# A nanobody against a cryptophyte ADF-H domain

## The starting design

The starting design is a nanobody (VHH) that sits against a helix and nearby loops of an ADF-H domain-containing protein from Cryptophyceae. All structures here are predicted, and every binding outcome is computed from them rather than measured.

Target: MASGVGVADDCVSVFNDLKLKHSMKYIVYNMNDKMTEIQVMKTGGKEATYEEFLKELPENDCRYGVFDVEYTDPKTKASRNKIAFFIWCPDTAKVRTKMIFASSKDELKKRLVGIACEVQGSDAGDVALETVVDRLQQI

Starting nanobody: QVQLQESGGGLVQPGGSLRLSCAASGSDIRLYLMGWYRQPPGKQREWVATIFNDGTLWYADSVKGRFAISRDNAKNTVYLQMNDLKPEDTAVYYCNAFRLLEDSWGQGTQVTVSS

Residues are numbered sequentially along each chain, not by an antibody scheme.

The binder's Leu33 (CDR1), Trp47 (framework), Phe52 and Trp58 (CDR2) and Phe98 (CDR3) cover a helical stretch of the target from Val95 to Ser103. Target Arg96 makes a hydrogen bond with framework Tyr37 and a salt bridge with CDR3 Asp103. Also in CDR3, Leu100 and Leu101 form backbone hydrogen bonds with target Ser3, and Leu101 rests on target Thr36.

Each variant is made from the running best and compared with it.

## CDR2 and CDR1 on the helix

With Trp58→Asp in CDR2, predicted association is strongly disfavored relative to the running best, here the starting design. The tryptophan lies across target Lys98, Met99 and Ala102, while the variant has no reliable pose. Aspartate could in principle pair with the lysine, but that apparently cannot replace a broad nonpolar ring.

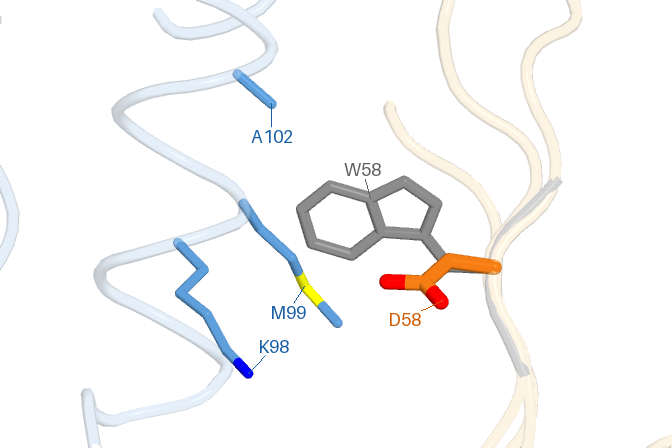
Trp58→Asp laid onto the earlier pose by target Lys98, Met99 and Ala102, with the old side chain gray, the new one orange and target residues blue. Here and below, any dashes link polar atoms that lie close in one sampled model; only those that persist from model to model count as bonds in the text.

The Phe52→His variant is predicted to be a much weaker binder than the running best. This CDR2 phenylalanine packs against target Met99, Ala102 and Ser103, and with histidine the complex cannot be placed with confidence. The smaller, more polar ring probably suits this mostly nonpolar patch poorly.

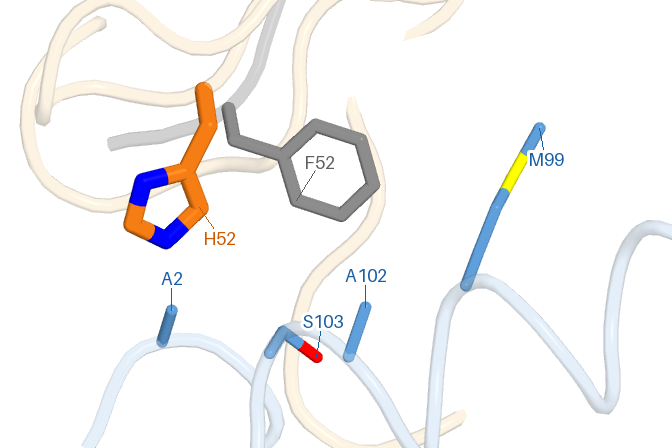
Phe52→His overlaid on the earlier pose, with target Ala2, Met99, Ala102 and Ser103.

Leu31→Ile together with Leu33→Phe, both in CDR1, is likely an improvement, and the pair becomes the running best. Leu31 only grazes target Ala2, and Ile31 has no lasting contact. Phe33 keeps the leucine's contact with target Ser103 and also reaches Met99.

The pose shifts as well. Binder Thr50 now meets target Met99, binder Asn96 hydrogen-bonds to target Arg96, and binder Leu100 packs on target Gly4. Binder Phe52 loses Ala102, and Leu101 loses its backbone bond to Ser3. Better coverage of Met99 is a plausible reason for the gain, but neither swap is tested alone.

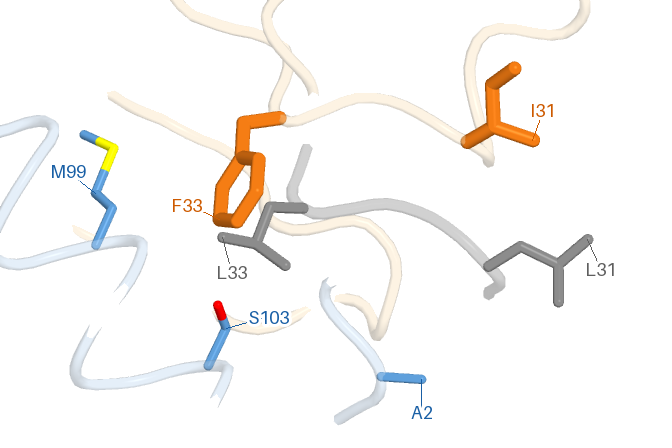
Leu31→Ile and Leu33→Phe, with target Ala2, Met99 and Ser103.

## CDR3 at the target's loops

For the Leu100→Gly variant, predicted affinity declines. The binder's leucine touches target Gly4 and Thr36, on two separate loops, whereas glycine holds no steady contact. Removing the side chain probably costs that packing and may also loosen CDR3.

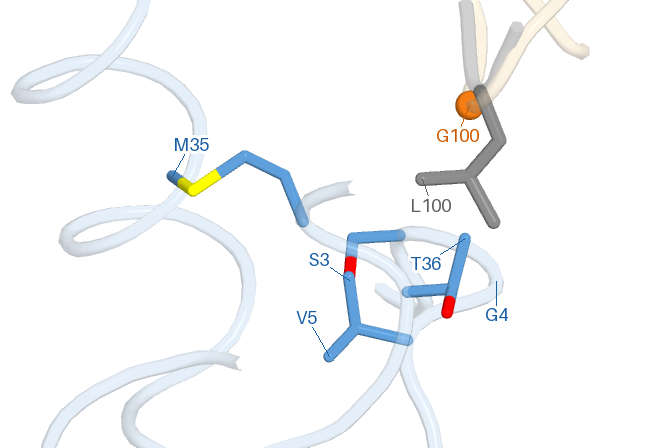
Leu100→Gly, with target Ser3, Gly4, Val5, Met35 and Thr36.

Should the binder carry Leu100→Trp instead, its affinity is expected to fall sharply. Tryptophan still reaches target Thr36 but gives up Gly4. Together with the glycine result, this suggests a space that suits a medium-sized side chain.

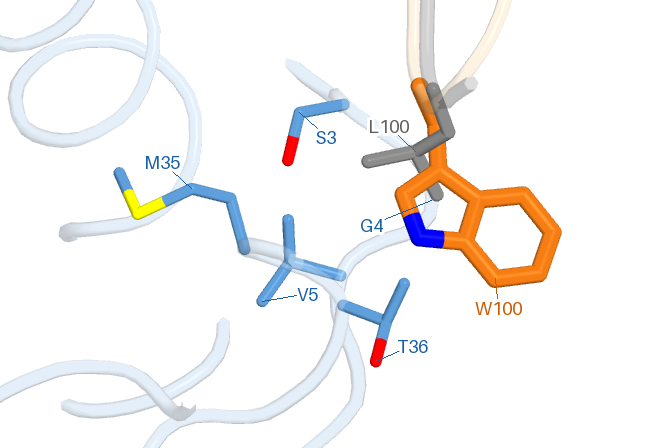
Leu100→Trp, with target Ser3, Gly4, Val5, Met35 and Thr36.

## Around target Arg96 and Met99

The predicted verdict on Asn96→Leu in CDR3 is much worse binding. The binder's asparagine hydrogen-bonds to target Arg96, and the leucine variant has no dependable pose. Leucine is similar in size but cannot accept a hydrogen bond, which likely matters beside a charged guanidinium group.

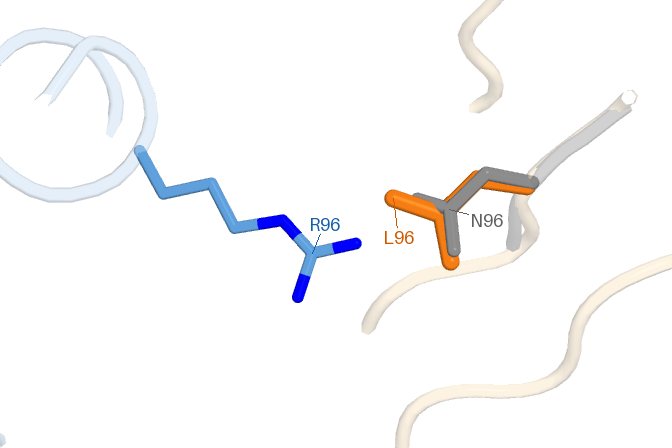
Asn96→Leu placed on the earlier pose, with target Arg96.

For the binder carrying Asp103→Phe, computed association is heavily disfavored. The swap removes the carboxylate that forms CDR3's salt bridge with target Arg96, and no convincing pose remains. Aromatic rings can stack on arginine, but that does not appear to compensate here.

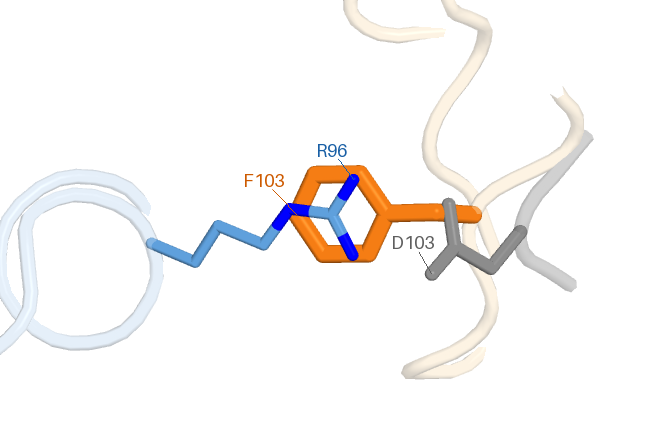
Asp103→Phe superimposed on the earlier pose, with target Arg96.

The Phe33→Asp variant is modelled as a far weaker binder than the running best. The CDR1 ring packs on target Met99 and Ser103, and with aspartate the pose becomes uncertain. Burying a charge against methionine, with less surface for packing, is probably costly.

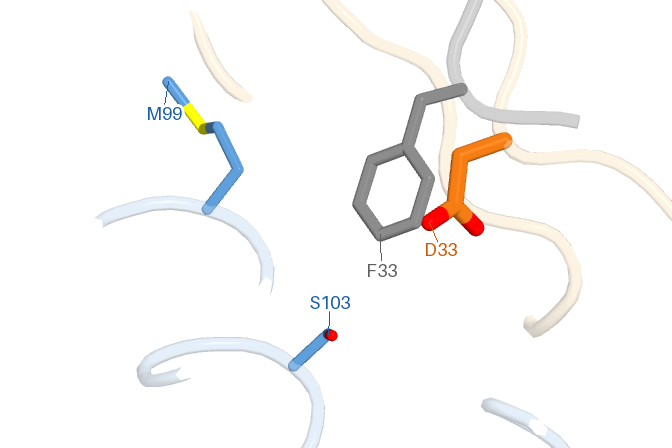
Phe33→Asp, with target Met99 and Ser103.

Asp103→Gly is likely a large setback. The salt bridge to target Arg96 is again removed, and no reliable pose emerges. Since glycine adds no bulk, the missing carboxylate explains both swaps at this position better than crowding does.

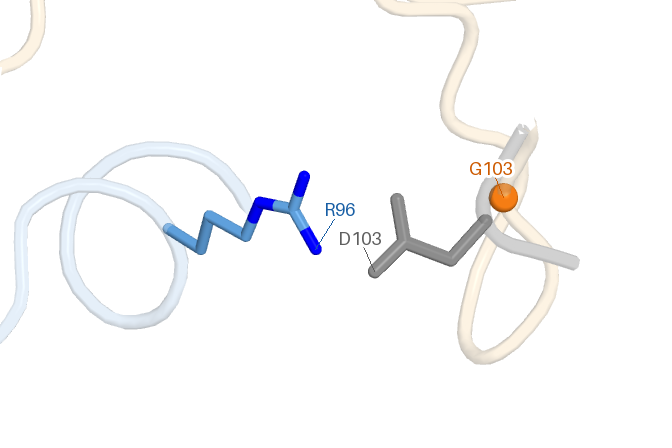
Asp103→Gly laid onto the earlier pose, with target Arg96.

With Asn96→Glu and Leu100→Ile together, predicted affinity declines. Binder Glu96 turns the hydrogen bond to target Arg96 into a salt bridge, but the bond from binder Tyr37 to that arginine disappears. Binder Ile100 keeps target Gly4 and trades Thr36 for Val5. The cost cannot be assigned to either swap, though it shows that an added salt bridge does not guarantee a better design.

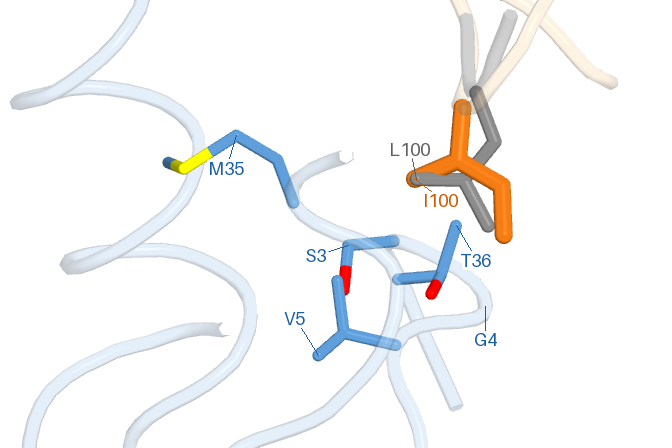
Leu100→Ile, with target Ser3, Gly4, Val5, Met35 and Thr36.

If the binder carries Phe98→Ile, its affinity is expected to drop steeply. This CDR3 ring lies against target Arg96 and Ile100, and the isoleucine variant cannot be confidently placed. Hydrophobicity alone seems insufficient, perhaps because a flat aromatic face fits along an arginine better than a short, branched chain does.

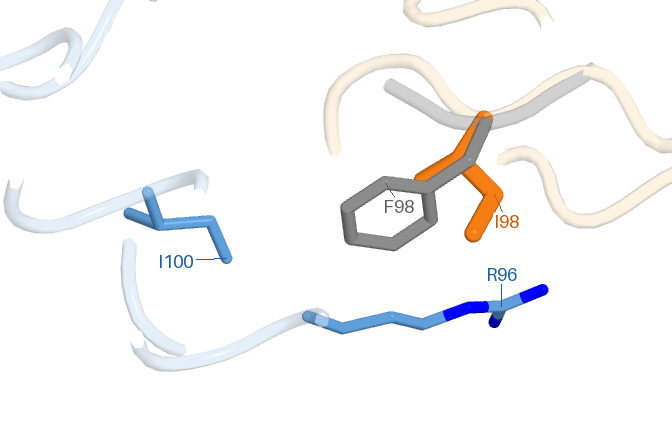
Phe98→Ile overlaid on the earlier pose, with target Arg96 and Ile100.

For Phe33→Ile combined with Asp103→Leu, the computed verdict is much worse binding. The pair removes both the ring on target Met99 and Ser103 and the salt bridge to Arg96, leaving no trustworthy pose. Losing Asp103 is already very damaging in other variants, so this says little about isoleucine at position 33.

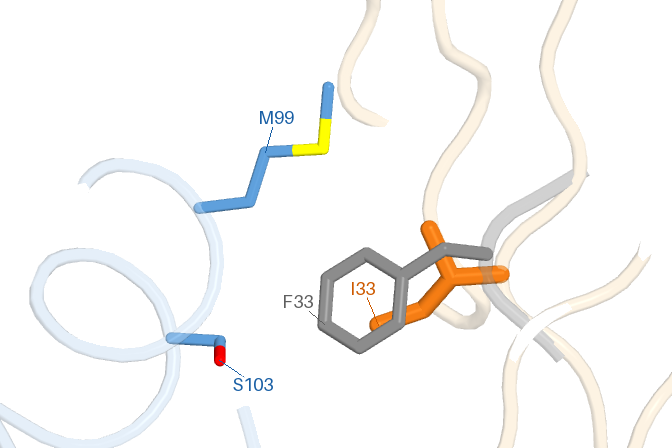
Phe33→Ile placed on the earlier pose, with target Met99 and Ser103.

With Asp103→Trp, predicted association is strongly disfavored relative to the running best. The pose is again unresolved. Even the largest aromatic side chain apparently cannot stand in for a negative charge opposite target Arg96.

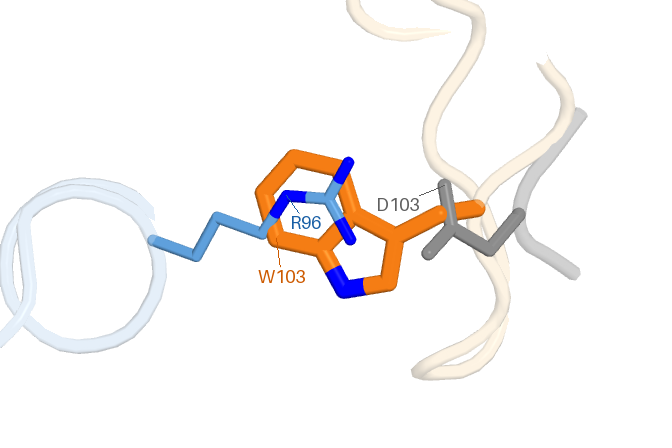
Asp103→Trp superimposed on the earlier pose, with target Arg96.

## CDR2 and CDR3 near the N-terminus and helix

The Asn53→Val variant is predicted to be a stronger binder than the running best and takes its place. In CDR2, Asn53 only brushes target Met1 and Ala2, and valine makes no persistent contact. Elsewhere, binder Phe98 gains a contact with target Met99. The effect may be indirect, through the shape of the loop, as the contacts at position 53 do not explain it.

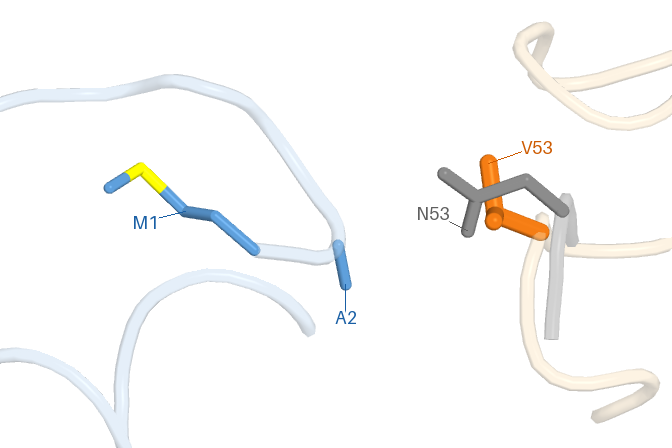
Asn53→Val, with target Met1 and Ala2.

Asn96→Arg is likely a major setback. It replaces the binder's hydrogen-bond partner for target Arg96 with a long, positively charged side chain, and no confident placement results. Repulsion and crowding are both plausible causes.

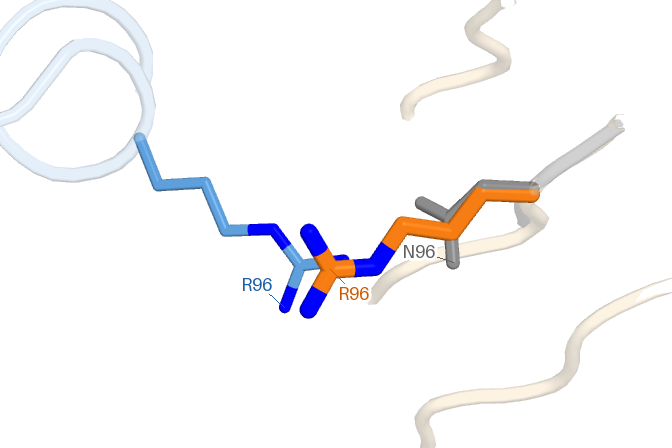
Asn96→Arg laid onto the earlier pose, with target Arg96.

For the variant with Thr50→Ile and Asp103→Tyr, predicted affinity falls sharply. Thr50 in CDR2 packs on target Met99 and Asp103 pairs with target Arg96, while the double variant lacks a dependable pose. Loss of the salt bridge could account for this alone, so the effect of Ile50 remains unknown.

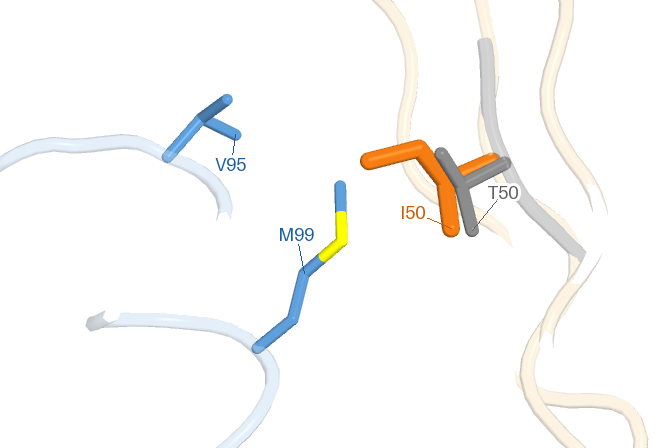
Thr50→Ile overlaid on the earlier pose, with target Val95 and Met99.

Should the binder carry Phe98→Trp, its affinity is expected to rise, and this variant becomes the running best. Tryptophan keeps the packing on target Arg96 and Ile100 but drops the contact with Met99. The contacts alone do not explain the gain. A broader aromatic face may cover those two residues better, which would also fit the poor result with isoleucine.

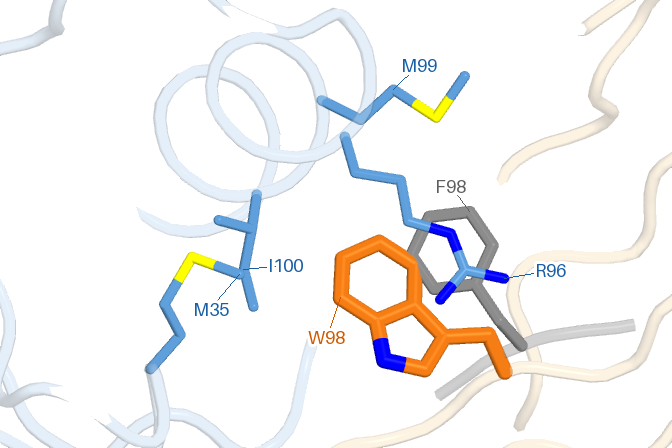
Phe98→Trp, with target Met35, Arg96, Met99 and Ile100.

## The whole interface

The best design overall carries Leu31→Ile, Leu33→Phe, Asn53→Val and Phe98→Trp. It is predicted to bind far better than the starting design, with a confidently modelled interface.

Final nanobody: QVQLQESGGGLVQPGGSLRLSCAASGSDIRIYFMGWYRQPPGKQREWVATIFVDGTLWYADSVKGRFAISRDNAKNTVYLQMNDLKPEDTAVYYCNAWRLLEDSWGQGTQVTVSS

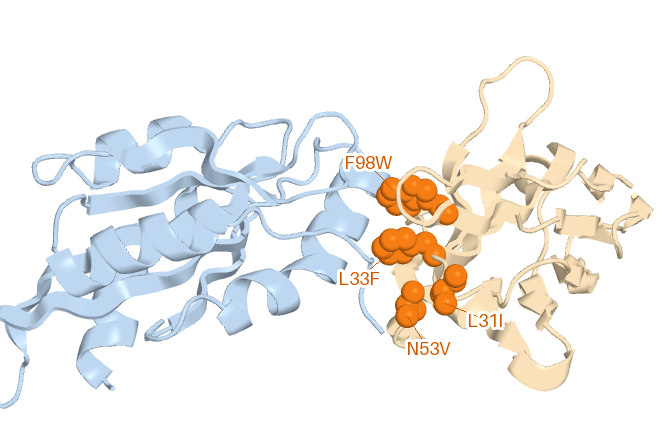
The final complex, with the target pale blue, the binder pale orange and the side chains that differ from the start as orange spheres.

## What this target wants

The predictions favor a nonpolar, largely aromatic surface over the target helix. Binder Phe33, Trp47, Thr50, Phe52 and Trp58 all converge on target Met99, and between them also cover Val95, Lys98, Ala102 and Ser103. Aspartate at 33 or 58 and histidine at 52 are strongly disfavored.

At target Arg96, the predictions favor a salt bridge from binder Asp103, hydrogen bonds from Tyr37 and Asn96, and an aromatic ring at 98 that also covers target Ile100. Tryptophan does best there, ahead of phenylalanine and well ahead of isoleucine. Every variant that gives up Asp103 fares far worse, as do those with leucine or arginine at binder position 96.

At the target's loops, the predictions favor leucine over glycine or tryptophan at binder position 100, where the final design packs on Gly4, Val5 and Thr36. Beside it, binder Leu101 rests on target Lys34 and Thr36, and binder Arg99 hydrogen-bonds to the backbone of Ala2, though neither is varied. At the rim, they favor valine over asparagine at binder position 53, even without a steady contact with the target.